Side chains at the interface between a minibinder and a bacterial histidine kinase

The target is a bacterial histidine kinase, possibly just one domain of it: MRVGEVCNREVVVIGREATLLEAAKLMRSQHVGNVVVVEEQDGNPIPVGILTDRDMVIALIAEGVPLNAVSVGDVMSFELIIARESDSLFATVEHMRDRGIRRLPVVAENGSLVGILAVDDVLDLLAEQLTALVKLVACERRHEEQRRA

The starting design is a 68-residue minibinder: RRRRRRRRRRRGYSERDLEQLERYLPRFLRLIDRYKRNGGPPPDLDEIFEVYYAFMEIFDRNLVYVPY

A model of the two together, with the target as the first chain:
Amino acid sequence: MRVGEVCNREVVVIGREATLLEAAKLMRSQHVGNVVVVEEQDGNPIPVGILTDRDMVIALIAEGVPLNAVSVGDVMSFELIIARESDSLFATVEHMRDRGIRRLPVVAENGSLVGILAVDDVLDLLAEQLTALVKLVACERRHEEQRRA
Amino acid sequence: RRRRRRRRRRRGYSERDLEQLERYLPRFLRLIDRYKRNGGPPPDLDEIFEVYYAFMEIFDRNLVYVPY
């Protein structure tokens, strides 16, 4: 399984110069708890950071900074970890586990943003897979019992 | 009118394995729910994947597959 097969391709983006207020409004209107911060290079959106609603809450509470006075670039996480569409899914999740990361941007071969991988989505996939396999085993057992009756 | 099925018992799941599958699935689902509600600190992921790999071990010892 590859990262590109599981990642969410509906990614909400924002520029580093936007205010936290603009970011908050974007998260609300798009019903998302995070956005990928991008810079354009030759018409391609290049990920440079991630901003979460938690990051904004922490900035407001700990520092008391008004949302219209601070930019996305001032608050966003600077240590950006990315994955490529062609990367192994489980190797990527293991890396995310080791780094304590729940989400990372997914890029194409040219470095352009194409999606976001969330651990929650991977766990939902595994839950669906294991549920289907258990149902298959239960079905096989029931057929065995019917033949013996 | 019985046919000989000498290889059939090698492919059946043992009762112990079936009981483990039925216990592991609800535990796995509860761990995922907890992870999502708590915002997901890394130790919760370790337990989730330990259960997942234990689950897959049961499938591997009961299925005829060539790993690749």

The site is largely helical. On the target, a hydrophobic strip runs through Val119, Leu123, Leu126, Ala127, Leu130, Leu133, Val134 and Val137, joined by Phe90 and Val93. Around it lie polar Thr131 and charged Arg97, Arg102, Asp120, Asp124 and Arg141. The binder covers this surface with two helices. Below, residues numbered 90 or higher are the target's and all others the binder's.

Every structure and outcome here is a computed prediction, and none is a laboratory measurement. Each trial is built on, and compared with, the best design so far, called the parent.

Trial 1 is P42A, which computes as positive for binding. Position 42, at the start of the binder's second helix, makes no lasting contact with the target as either proline or alanine, so contacts do not explain the gain. Alanine may let the backbone settle more comfortably. This variant becomes the parent.

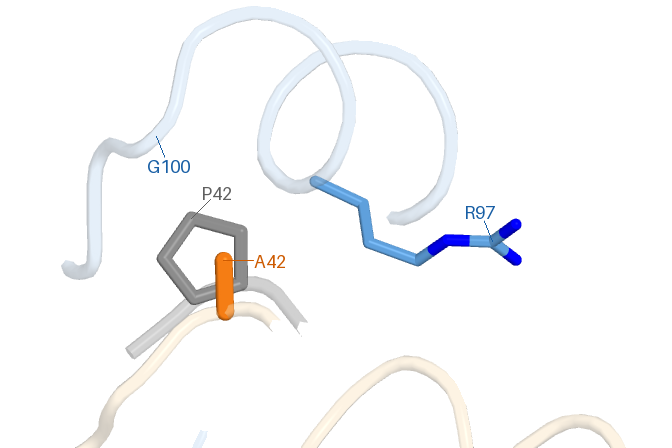
P42A near target Arg97 and Gly100, with the old side chain gray, the new one orange and target residues blue. Throughout, dashed lines are the polar contacts of just the one model drawn; the discussion ignores those that don't recur across predictions.

In trial 2, the E22Q/L25E/F28V variant is predicted to engage the target far less strongly than the parent, and it cannot be placed reliably. In the parent's first helix, Leu25 lies against Leu130, Thr131 and Val134, while Phe28 covers Leu126, Ala127 and Leu130. Glu22 has no regular partner. Adding a charge and shrinking a ring could both disrupt this greasy patch, but the trial cannot separate them.

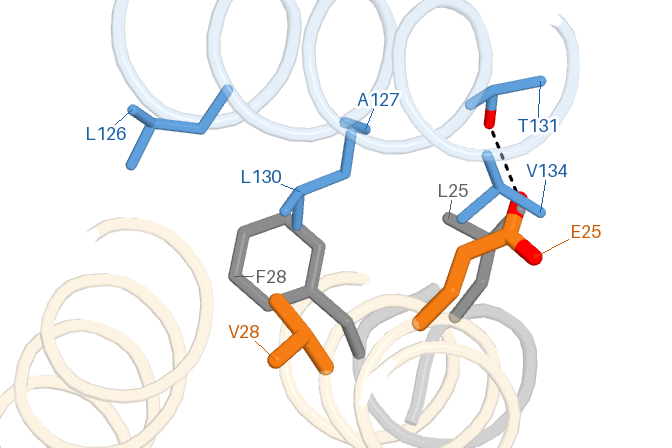
L25E and F28V with target Leu126, Ala127, Leu130, Thr131 and Val134.

Trial 3, L21S/G40L/L45M, sharply decreases the predicted affinity. Leu21 rested on Val137, which the small, polar serine only grazes. In the loop, Leu40 loses glycine's faint contact with Arg102. Met45 keeps leucine's partners, Arg97, Val119 and Leu123. The binder's Tyr13 and Leu18 gain contacts, but its Phe49 comes away from Leu123 and Leu126. Poorer burial of the hydrophobic strip is a plausible cause.

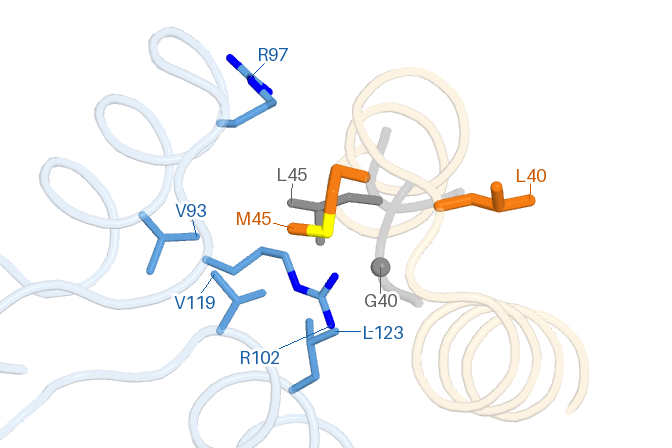
L45M and G40L with target Val93, Arg97, Arg102, Val119 and Leu123.

Trial 4 is L25E alone, and its predicted affinity stays about level with the parent's. Glutamate gives up Leu130, but it still lies along Thr131 and Val134 and adds a hydrogen bond to Thr131. This looks like an even trade of hydrophobic contact for polar contact, and the parent stays. It also suggests that the collapse in trial 2 involved F28V or E22Q.

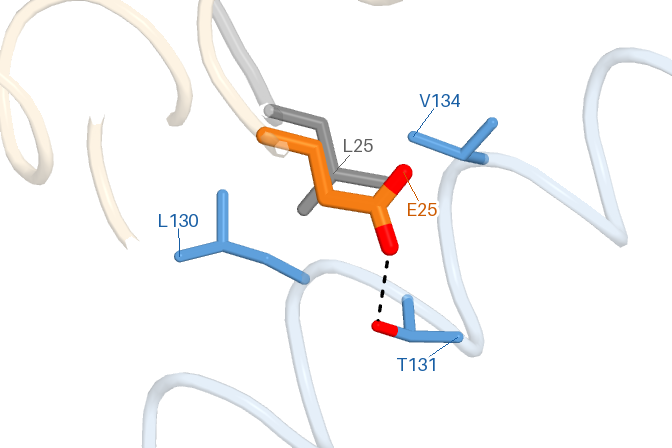
L25E with target Leu130, Thr131 and Val134.

With L25M/G39Q/F49D, trial 5, modelled binding comes out far weaker, and no dependable arrangement emerges. Methionine keeps position 25 hydrophobic. Gly39, however, sits in the loop with its backbone hydrogen-bonded to Arg102, and glutamine may not suit that shape. Phe49, on the second helix, nestles among Val93, Leu123 and Leu126. Burying a short, charged aspartate there should be costly, which makes F49D the leading suspect.

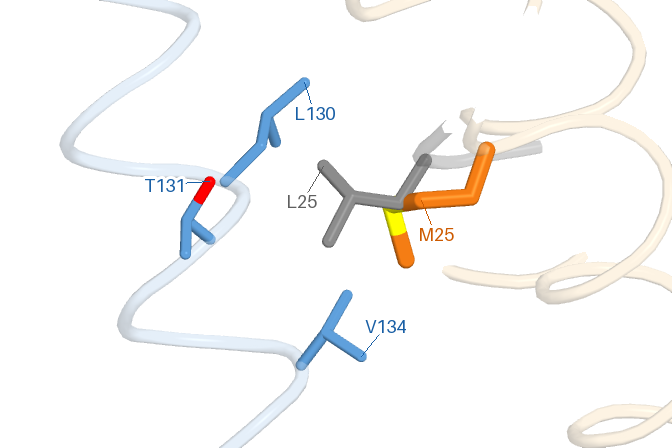
L25M, laid onto the parent's pose, with target Leu130, Thr131 and Val134.

Trial 6 sets E22A/F28N/Y52F against the parent: the variant is predicted to bind far more weakly, and its position is uncertain. Tyr52 contacts Phe90, Leu126 and Leu130, and phenylalanine keeps the ring while dropping the hydroxyl. Glu22 has no evident contact to lose. The harsher change is a small, polar asparagine where Phe28 covered the strip. That is the likeliest cause, though a role for the hydroxyl cannot be excluded.

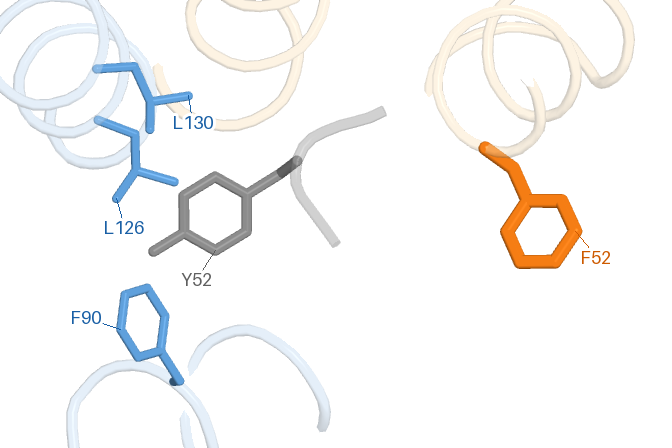
Y52F, laid onto the parent's pose, with target Phe90, Leu126 and Leu130.

Trial 7, L18I/I32V/Y52N, computes as strongly negative for binding, again without a trustworthy complex. In the parent, Leu18 leans on Arg141 and Ile32 on Leu123, and both remain aliphatic. Asparagine, by contrast, has neither the reach nor the nonpolar face that Tyr52 offers Phe90, Leu126 and Leu130. It probably matters most, but the two milder substitutions may contribute.

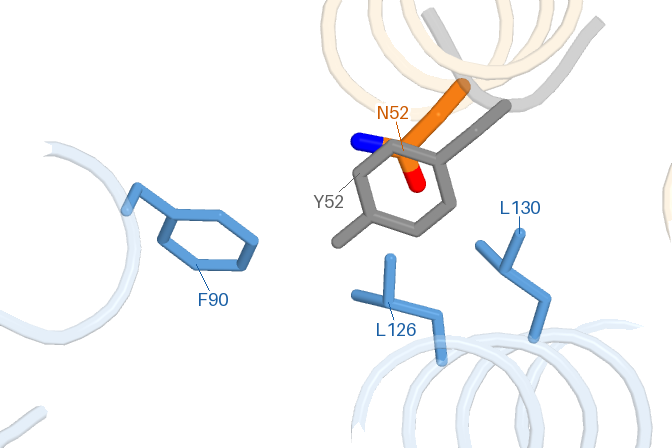
Y52N with target Phe90, Leu126 and Leu130.

In trial 8, the K36V/G40D/F59A variant is expected to engage the target far less strongly, and it finds no convincing placement. Valine cannot replace the salt bridge from Lys36 to Asp124. Alanine removes the Phe59 ring that lay on Leu133, and aspartate restricts a loop that glycine left flexible. Any of these could hurt.

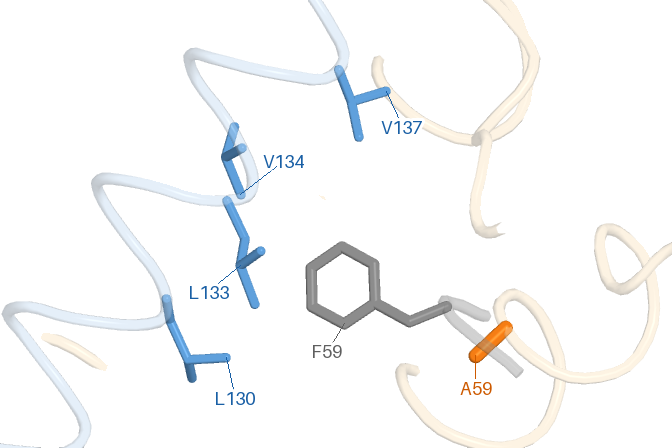
F59A, laid onto the parent's pose, with target Leu130, Leu133, Val134 and Val137.

Trial 9, L25E/P43E/N62G, increases the predicted affinity. This time Glu25 keeps all of leucine's partners, Leu130, Thr131 and Val134, while hydrogen-bonding to Thr131. Positions 43 and 62, near opposite ends of the second helix, have no lasting target contact before or after. Elsewhere, Leu18 gains Val137 and Ala138, and Phe55 gains Leu133. Since L25E alone was neutral, the other substitutions may help indirectly, by adjusting how the helices sit. All three are carried into the new parent.

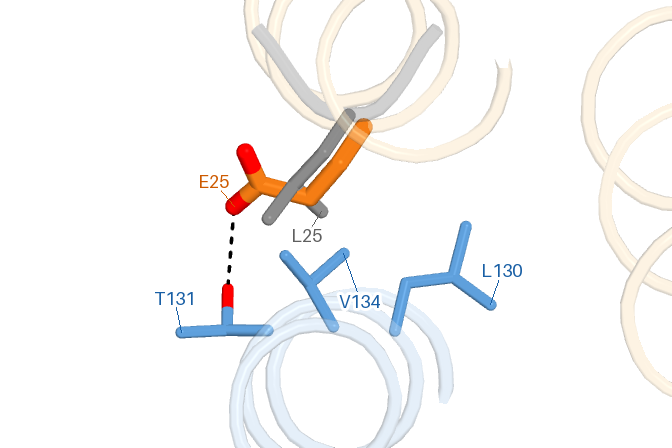
L25E with target Leu130, Thr131 and Val134.

Trial 10 is I48V, whose predicted affinity remains about level. Valine is one carbon smaller but still reaches Leu123, which probably explains the tolerance. Farther away, the binder's Arg11 gains a salt bridge to Glu140, and Phe59 loses Leu136. The parent keeps Ile48.

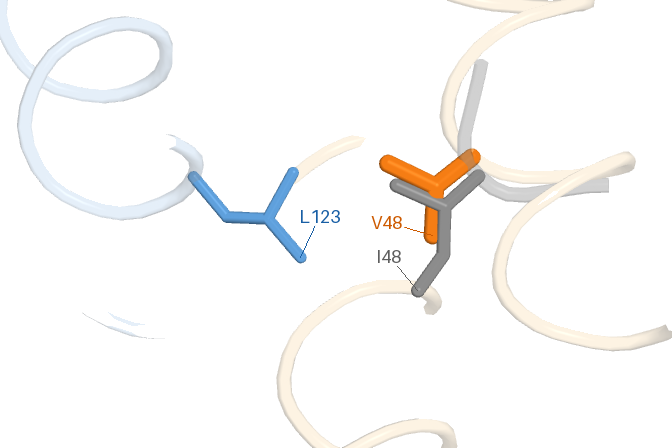
I48V with target Leu123.

With Y52K, trial 11, computed binding comes out weaker than for the parent. Tyrosine spanned Phe90, Leu126 and Leu130, whereas lysine retains only Leu126. The neighboring Phe49 also loses Leu123. Because this substitution stands alone, the loss belongs to position 52. A narrow, charged chain appears to be a poor replacement for a broad ring on this hydrophobic surface.

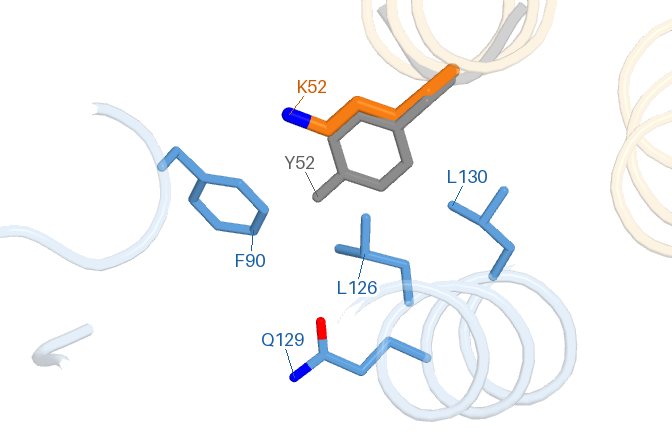
Y52K with target Phe90, Leu126, Gln129 and Leu130.

Trial 12 compares E15L/L18M/K36R with the parent, and the two are predicted to bind about equally. Leu15 only brushes Arg141, which glutamate lay against. Met18 keeps Val137 and Arg141 but loses Ala138. Arg36 preserves the salt bridge to Asp124 and adds another to Asp120, along with a hydrogen bond to that residue's backbone. The binder's Glu19 and Glu22 also pair with Arg141. These extra polar links bring no net gain, perhaps because they compete with water or merely offset lost packing. The parent is retained.

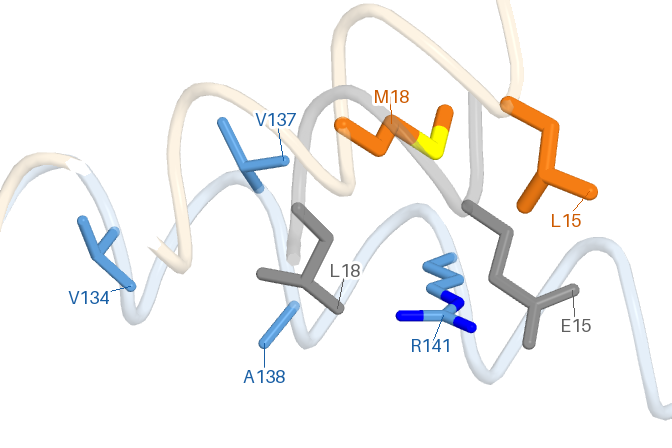
L18M and E15L with target Val134, Val137, Ala138 and Arg141.

Trial 13, E15F/Y53H/F59Y, computes as flat for binding. Phe15 lies on Arg141, as glutamate did. His53 loses tyrosine's contact with Phe90, and Tyr59 holds Leu133 and Val137 but lets go of Leu136. These outer positions seem fairly accommodating, although small gains and losses could be cancelling. None of the substitutions is kept.

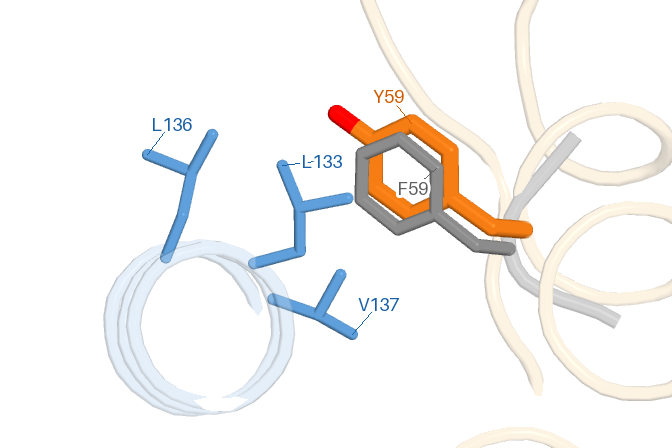
F59Y with target Leu133, Leu136 and Val137.

In trial 14, the Y35E/K36R/F55Y variant is predicted to engage the target far less strongly, with no well-defined complex. Arg36 was tolerated in trial 12, so suspicion falls on the others. Glutamate replaces the Tyr35 ring on Val119 and Leu123, bringing negative charge near the target's Asp120 and Asp124. Tyrosine adds a hydroxyl where Phe55 sits among Leu130, Leu133 and Val134, a nonpolar setting that may leave it without a partner.

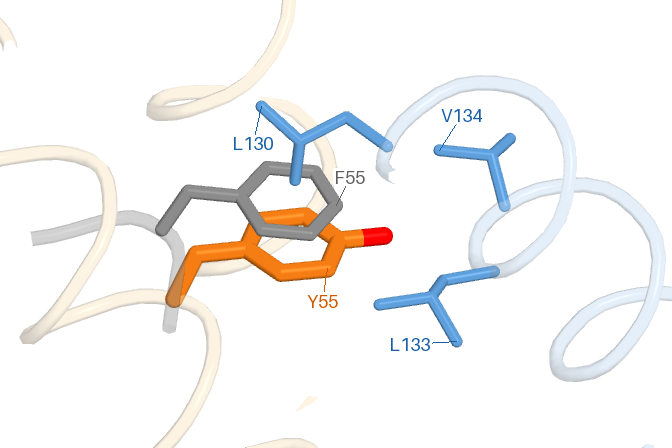
F55Y with target Leu130, Leu133 and Val134.

Trial 15, L21R/E25H/L45A, greatly decreases the predicted affinity and leaves the binder's placement unresolved. Arginine puts a charge where Leu21 met Val137. Histidine may fit Thr131 and its hydrophobic neighbors less well than a flexible glutamate does. Alanine is probably too short to maintain the contacts of Leu45 with Arg97 and Val119. As in trial 3, positions 21 and 45 change together, so their roles remain entangled.

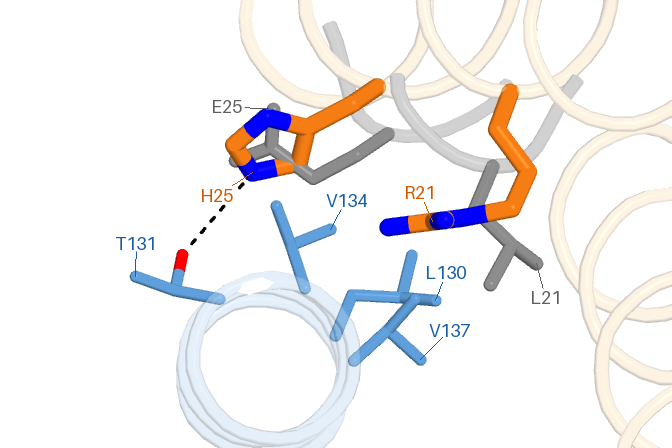
E25H and L21R with target Leu130, Thr131, Val134 and Val137.

Trial 16 is the reversal E25L, and predicted affinity again stays about level. Leucine covers Leu130, Thr131 and Val134, giving up only the hydrogen bond. Leucine and glutamate have now proved comparable in both directions, which points to P43E, N62G or the pair as the source of the gain in trial 9. The parent keeps Glu25.

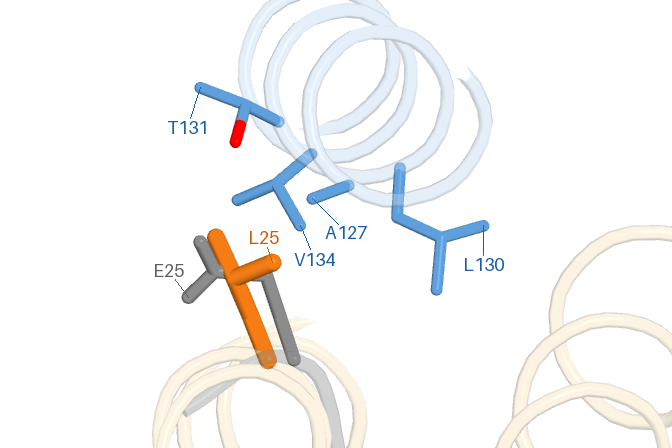
E25L with target Ala127, Leu130, Thr131 and Val134.

With E25L/Y52L/Y53K, trial 17, modelled binding comes out weaker. Leu25 keeps its usual partners and was neutral alone, which implicates the two lost tyrosines. Leu52 only skims Leu126 and Leu130, and neither it nor Lys53 holds Phe90. Leu21 gains Val134, but Phe49 loses Leu123 and Leu126, and Phe55 loses Leu133. Hydrophobicity alone may therefore be insufficient at position 52, where size and shape also seem to count.

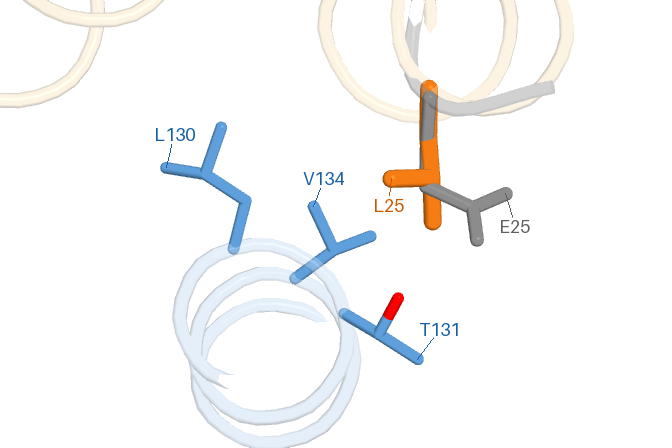
E25L with target Leu130, Thr131 and Val134.

The best design is the one from trial 9, carrying L25E/P42A/P43E/N62G. It is predicted to bind far better than the starting design, and its interface is modelled with confidence. Its sequence is: RRRRRRRRRRRGYSERDLEQLERYEPRFLRLIDRYKRNGGPAEDLDEIFEVYYAFMEIFDRGLVYVPY

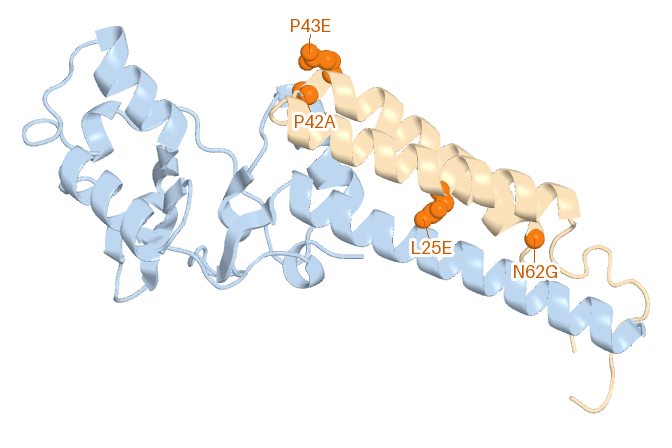
The final complex, with the target pale blue, the binder pale orange and side chains that differ from the start as orange spheres.

For this target, the predictions favor continuous cover of the hydrophobic strip. Binder positions 28, 35, 49, 52 and 55 supply aromatic rings, supported by aliphatic side chains at 18, 21, 32, 45 and 48 and another ring at 59. The most direct evidence is for Tyr52, since the others mostly changed in groups. At the margins, the favored designs keep lysine or arginine at 36 for Asp124, Asp46 for Arg97, and Gly39 with its backbone bonded to Arg102. Position 25 accepts leucine or glutamate, and position 48 isoleucine or valine.

The predictions argue against shrinking the central rings or placing polar and charged groups in the middle of the strip, and they show no net reward for added salt bridges at its edge. The gains appear to come from the ends of the second helix, with alanine at 42 and with glutamate at 43 and glycine at 62 taken together, although none of these holds a lasting contact with the target.